How can a small protein grip a surface where clustered carboxylates lie near both basic and oily side chains? Charged groups are costly to pull from water without a partner, while nonpolar ones need a close fit. That is the problem posed by this site on a polymerase beta nucleotidyltransferase domain-containing protein from Pseudomonadota.

Target sequence: MPNQGGLPAIDIDARDWVEVARILHEQVPGIEVWAFGSRARHTAKPYSDLDLALITQHPLSLEQMAAITDAFATSNLPIRVDVVDRASTSDAFCQIIAKDKVVVQQAAHVDSAPSG

Starting minibinder, 79 residues: RRYRLKNLTLKDFEEMNEELKKLAEEVRENPSRDALIAFFKYLNFFGQALKRMDDEDAKRFAEFFEEYEAEALRLFKKQ

This is the structural model for those sequences.
Amino acid sequence: MPNQGGLPAIDIDARDWVEVARILHEQVPGIEVWAFGSRARHTAKPYSDLDLALITQHPLSLEQMAAITDAFATSNLPIRVDVVDRASTSDAFCQIIAKDKVVVQQAAHVDSAPSG
Amino acid sequence: RRYRLKNLTLKDFEEMNEELKKLAEEVRENPSRDALIAFFKYLNFFGQALKRMDDEDAKRFAEFFEEYEAEALRLFKKQ
């Protein structure tokens, strides 16, 4: 778990971020994750959603997405976390997400690894 | 209302389409980045749900999806 990164540049309480980061690390380790929406734009209200995009190269399975969604839904977080799978998102929406993004989890590995 | 991709009915799609219409009107009246993002989030879910419908049912809603997406992109480019 990355304890050294500190609080990302989004509107979020440190306690809430610890829980979000834990879930992301457990569910999608090594996948780059972006925050977007009001918390990334610093226009959030106290109970605004946290909007996250998983920067995938191939669509996640329905089962993987359900597991991620369920992990957030069963957490003690006081805010709703909405997760989108970038590989499943239209080019138009990708442009909007990218415009205001804040990277909140780094990719662990380059996607073009030569293993066959 | 909160939807899951499993077990969506035609009634659920009709409700989602009415909500999309409301969101589109809100964006047209008061275009903002936050409003566009809310509209696109809902539209993205709608599009993913359409992929799970059989082809005949999907045709009823695919034209609405295409119209909404084209309009949202046009409004975003004005930002």
């Amino acid at each position: 778990m990355p304890n050294q990164g500190g609080l990302p540049a989004i509107d979020i309480d440190a306690r809430d971020w610890v829980e979000v980061a834990r879930i992301l690390h457990e569910q999608v380790p090594g996948i780059e994750v972006w925050a977007f929406g009001s918390r990334a734009r610093h226009t959030a209200k106290p109970y605004s959603d946290l909007d996250l995009a998983l920067i995938t190269q191939h669509p996640l399975s329905l089962e993987q997405m359900a597991a991620i969604t369920d992990a957030f839904a069963t957490s003690n977080l006081p805010i709703r976390v909405d997760v989108v799978d970038r590989a499943s998102t239209s080019d138009a929406f990708c442009q909007i997400i990218a415009k205001d993004k804040v990277v909140v989890q780094q990719a662990a590995h380059v996607d073009s690894a030569p293993s066959g | 209302r909160r939807y899951r991709l499993k077990n969506l009915t035609l009634k659920d799609f009709e409700e989602m389409n009415e909500e999309l219409k409301k969101l589109a009107e809100e964006v047209r009246e008061n275009p903002s980045r936050d409003a566009l993002i809310a509209f696109f989030k809902y539209l993205n879910f709608f599009g993913q749900a359409l992929k799970r419908m059989d082809d005949e049912d999907a045709k009823r809603f695919a034209e609405f999806f295409e119209e909404y997406e084209a309009e949202a992109l046009r409004l975003f480019k004005k930002q």

Every structure and binding effect described here is computed, not measured. Each candidate makes one or more replacements in the incumbent, the best binder so far, and is compared with it.

Are D34S and K41F together likely to strengthen binding?

Prediction: No, they probably weaken it greatly. In the incumbent's second helix, D34 forms a salt bridge with target R41 and a hydrogen bond with target T43. Binder K41 pairs with the target's acidic cluster of D49, D51 and D82 and rests against its F93. The candidate cannot be placed reliably on the target. Removing both charges plausibly explains this, though their shares cannot be separated.

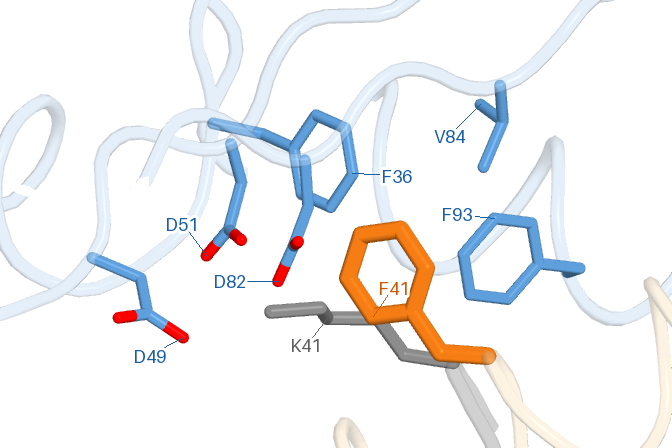
K41F near target D49, D51, D82 and F93, with the old side chain gray, the new one orange and target residues blue. The close-ups each come from a single predicted structure, whose polar contacts are dashed; some don't hold up in repeat predictions, and the text doesn't count them.

Is binding lost with R33M and F40G?

Prediction: No, it is gained, and this becomes the incumbent. Binder R33, in the second helix, pairs with target D100 but lies close to the similarly positive target R41. Methionine rests against target R41 and K99, plausibly relieving repulsion. Glycine gives up F40's packing on target A92, F93 and I96, only grazing F93, and binder R4 loses its salt bridge to target D70. The pair wins despite these losses, and neither replacement can be credited alone.

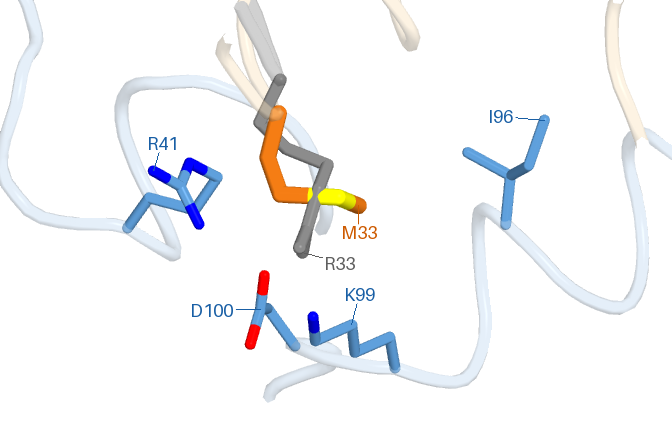
R33M beside target R41, I96, K99 and D100.

How does a candidate with R2Y, N44V and F76W compare with the incumbent in affinity?

Prediction: It falls far short. Binder R2, in a loop, has a salt bridge to target D82 while lying near target R80; tyrosine makes no lasting contact. Valine in the second helix keeps N44's partners, target T89 and F93, and tryptophan in the third keeps F76's, target Q95, I96 and K99. Binder Q48 loses its hydrogen bond to the backbone of target S88. These changes identify no single culprit.

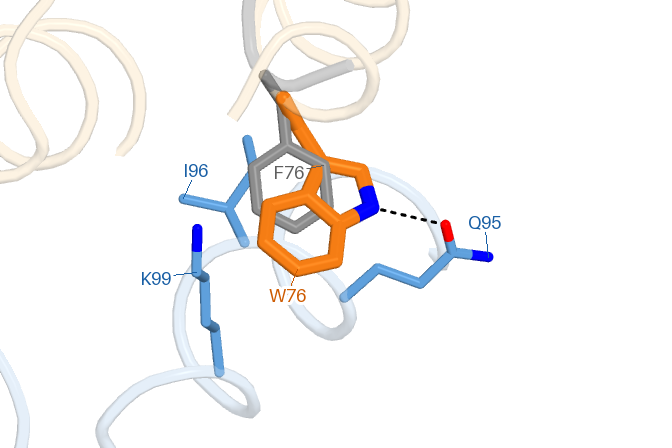
F76W beside target Q95, I96 and K99.

Should R2S be considered a downgrade?

Prediction: No, it is essentially a lateral move, and the incumbent stays. Serine loses both the attraction to target D82 and the repulsion from target R80, which may roughly cancel. Losing this arginine is therefore unlikely to explain the previous result.

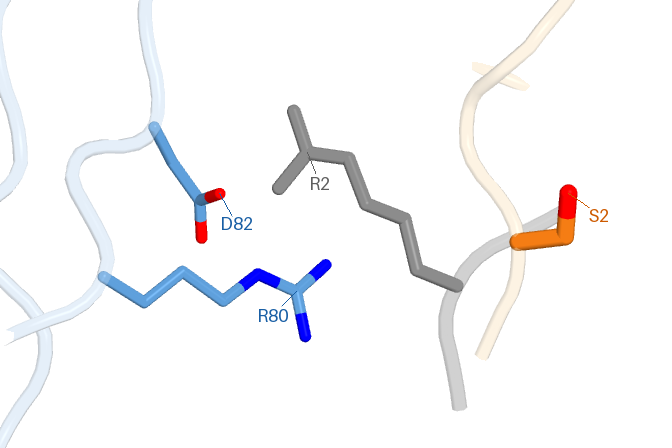
R2S near target R80 and D82.

Would an E69D candidate outcompete the incumbent for the target?

Prediction: Yes, plausibly it would, and it takes over. Both acids, in the binder's third helix, hydrogen-bond to target S90, so the contacts do not explain the gain. The shorter aspartate may hold that bond with less freedom to give up.

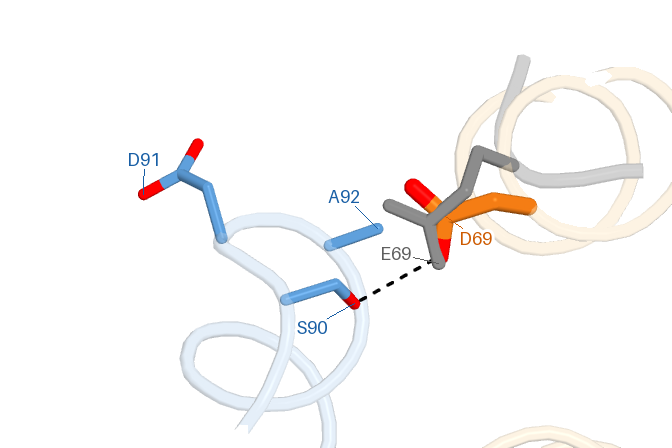
E69D beside target S90, D91 and A92.

Does K6M compromise binding?

Prediction: No, binding is intact but no better, so the replacement is not kept. Neither lysine nor methionine at this binder loop position makes lasting contact with the target, which fits the indifference.

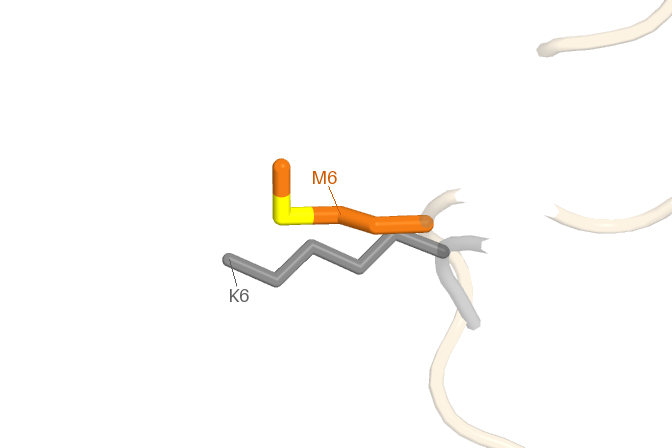
K6M, with no target residue close enough to be drawn.

Is F76M likely to strengthen binding?

Prediction: No, it probably weakens it greatly. The binder's phenylalanine lies against Q95, I96 and K99 on a target helix, and methionine keeps only I96 and K99. Elsewhere, binder D34 loses its hydrogen bond to target T43, and binder K41 its contact with target F36. A broad, rigid ring seems to steady the interface in a way that a flexible chain does not.

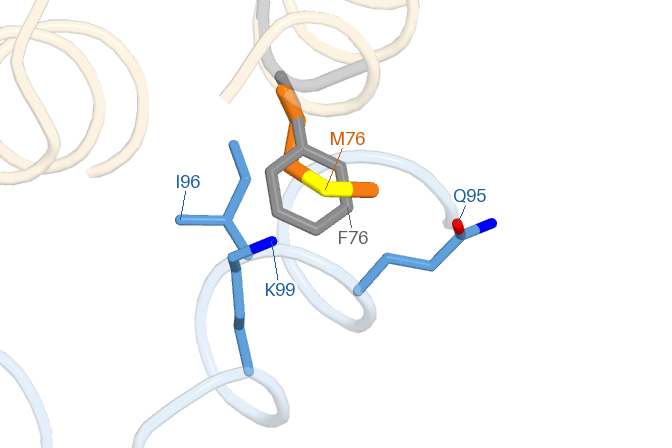
F76M beside target Q95, I96 and K99.

Is binding lost with K41N and R52K?

Prediction: Yes, binding declines sharply. Asparagine hydrogen-bonds to target D51 and still touches target F93, but loses binder K41's salt bridges to the acidic cluster. Further along the second helix, lysine packs against target L62, which R52 only brushes. The missing charge at 41 is the likelier cause, since a short, neutral amide cannot compensate clustered carboxylates.

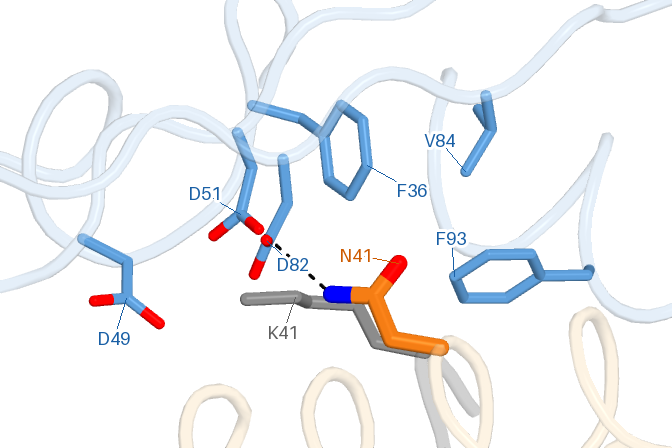
K41N near target D49, D51, D82 and F93.

How does a candidate with R4N, N44H and A72M compare with the incumbent in affinity?

Prediction: It outperforms the incumbent and replaces it. Histidine extends binder position 44 from target F93 to V84, S88 and T89 as well. In the third helix, where A72 scarcely reaches target I96, methionine covers target A92, F93 and I96, the patch binder F40 once occupied. Loop residue N4 gives up the salt bridge to target D70, which R4 makes again in the incumbent, and binder K41 loses contact with target F36. The added packing plausibly outweighs these losses.

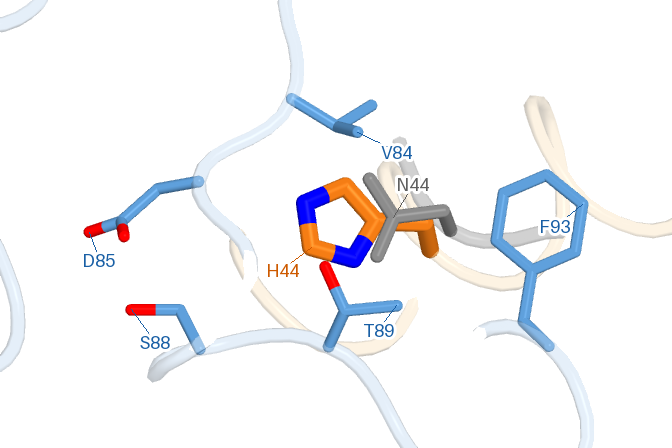
N44H beside target V84, S88, T89 and F93.

Should F65Q be considered a downgrade?

Prediction: Yes, a large one. Binder F65, in the third helix, only skims target S90, and glutamine makes no lasting contact. So small a change hardly explains the result. Binder K41 also loses its packing on target F93, suggesting that the ring may support the arrangement of the binder's own helices.

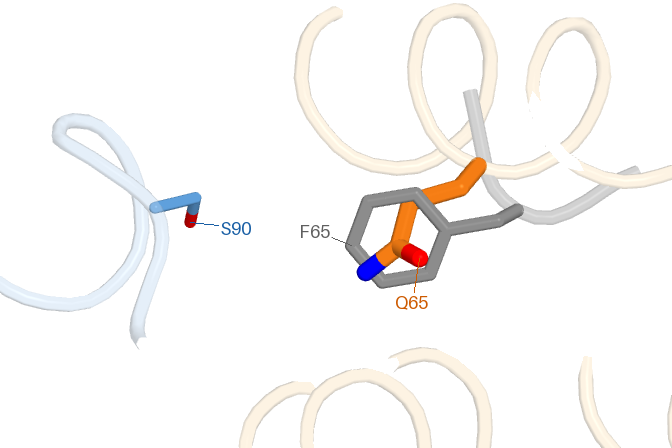
F65Q near target S90.

Would a candidate with D34I and K41L outcompete the incumbent?

Prediction: No, plausibly it would lose by a wide margin. No dependable bound arrangement emerges. Nonpolar side chains can replace neither binder D34's salt bridge to target R41 nor binder K41's to the acidic cluster. As before, the two positions change together, so neither is isolated.

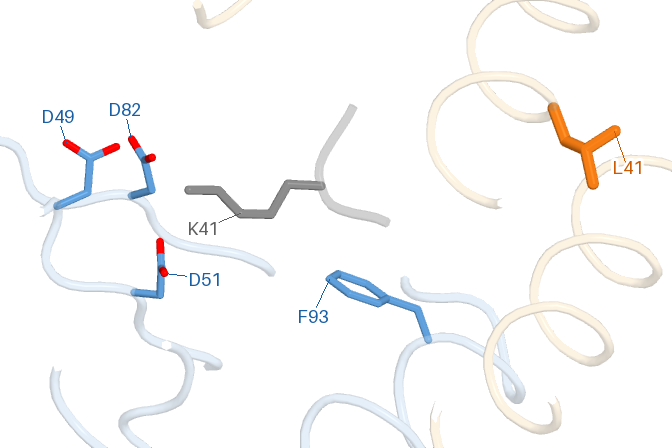
K41L, with the candidate laid onto the earlier design's pose, near target D49, D51, D82 and F93.

Do L73I, F76R and K77D compromise binding?

Prediction: Yes, binding is badly compromised. All lie in the binder's third helix. Isoleucine keeps L73's contact with target A92, but arginine retains only target I96 among F76's partners, and aspartate loses K77's hydrogen bond to target Q95. Losing the ring may be enough, given F76M, and a positive charge near target K99 could add to the cost.

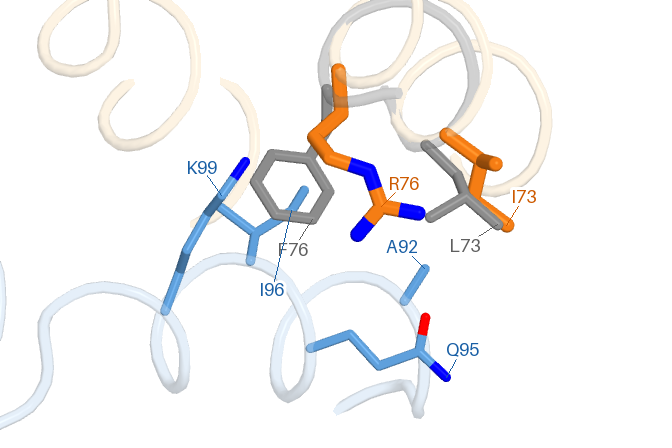
F76R and L73I beside target A92, Q95, I96 and K99.

Are L36I, K41E and F76I likely to strengthen binding?

Prediction: No, they probably weaken it greatly. In the binder's second helix, I36 touches target I96 just as L36 does. Glutamate at 41, however, puts a negative charge beside target D51 and D82, turning attraction into repulsion. Isoleucine at 76 keeps target I96 but loses Q95 and K99. Either of these last two replacements could account for much of the decline.

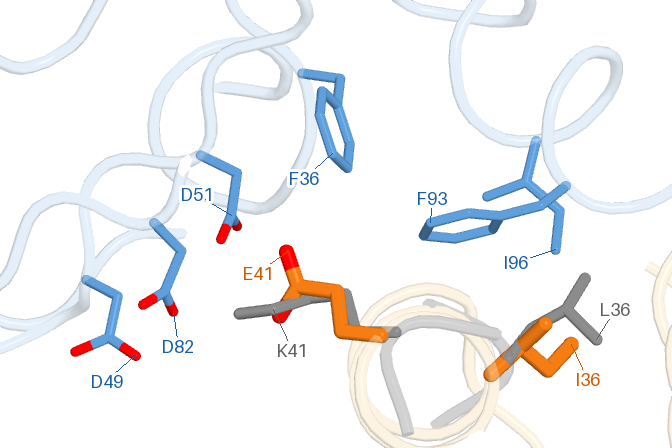
K41E and L36I near target D49, D51, D82, F93 and I96.

Is binding lost with H44N?

Prediction: No, it is preserved, and the incumbent stays. Restoring the binder's asparagine drops contact with target V84, S88 and T89, leaving F93. Histidine's wider reach thus seems to add little. By inference, the earlier gain owes more to A72M or R4N, with methionine's new packing the more obvious explanation.

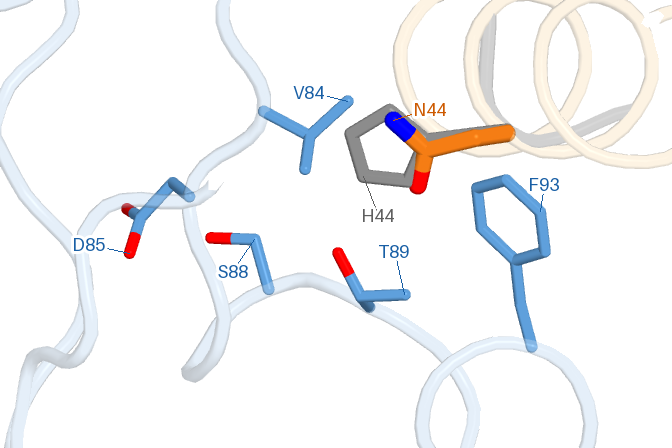
H44N beside target V84, S88, T89 and F93.

How does a candidate with M33L and G40M compare with the incumbent in affinity?

Prediction: It falls short. Leucine keeps M33's contacts with target R41 and K99 and adds D100, while binder L73 gains target Q95. Methionine at 40 reaches target A92, F93 and I96, but binder M72 loses exactly those partners. The two methionines appear to compete for one patch, although leucine's approach to a carboxylate may also carry a cost.

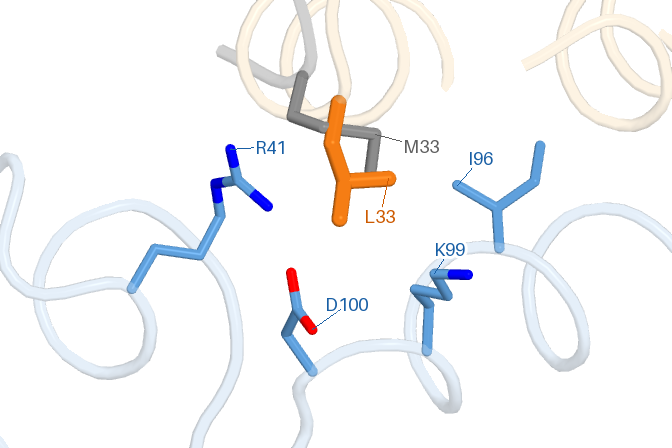
M33L beside target R41, I96, K99 and D100.

Should a candidate with Q48G and D69N be considered a downgrade?

Prediction: No, it is essentially a lateral move and is not adopted. Glycine removes the hydrogen bond from Q48, in the binder's second helix, to the backbone of target S88. Asparagine keeps binder D69's bond to target S90. Unless the effects offset each other, neither the S88 bond nor the charge at 69 matters much.

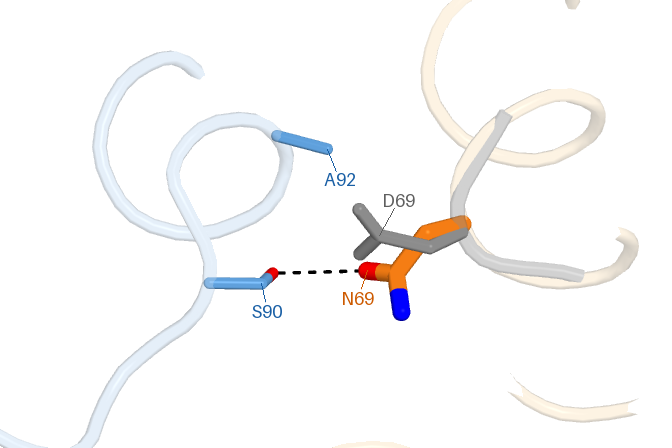
D69N beside target S90 and A92.

The best design overall carries R4N, R33M, F40G, N44H, E69D and A72M. It is predicted to bind far better than the starting minibinder, with a confidently modelled interface.

Final sequence: RRYNLKNLTLKDFEEMNEELKKLAEEVRENPSMDALIAFGKYLHFFGQALKRMDDEDAKRFAEFFEEYDAEMLRLFKKQ

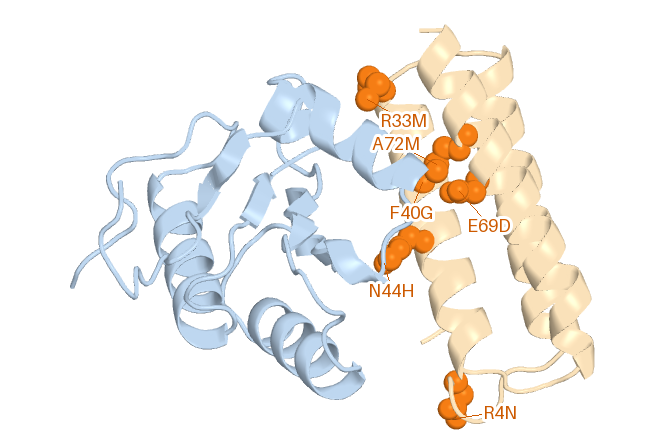
The whole final complex, with the target pale blue, the binder pale orange and side chains that differ from the start as orange spheres.

For this target, the predictions favor a binder with a long, positive side chain at 41, reaching target D49, D51 and D82, and phenylalanine at 76, lying against target Q95, I96 and K99. Every candidate that replaces either fares much worse, though only position 76 is tested alone. Binder F65 should also stay, despite its slight contact, and D34 opposite target R41 is worth keeping on less direct evidence.

The target's nonpolar patch of A92, F93 and I96 appears best served by methionine at binder position 72, with glycine at 40 leaving room. Binder L36, I37 and L73 supply surrounding packing. The predictions also favor methionine at 33, near target R41 and K99, and a short hydrogen-bonding side chain at 69 for target S90. Binder positions 2, 6, 44 and 48 look more forgiving. What to avoid is a neutral or negative residue facing the acidic cluster, a positive one crowding target R41, and bulky side chains competing for the same patch.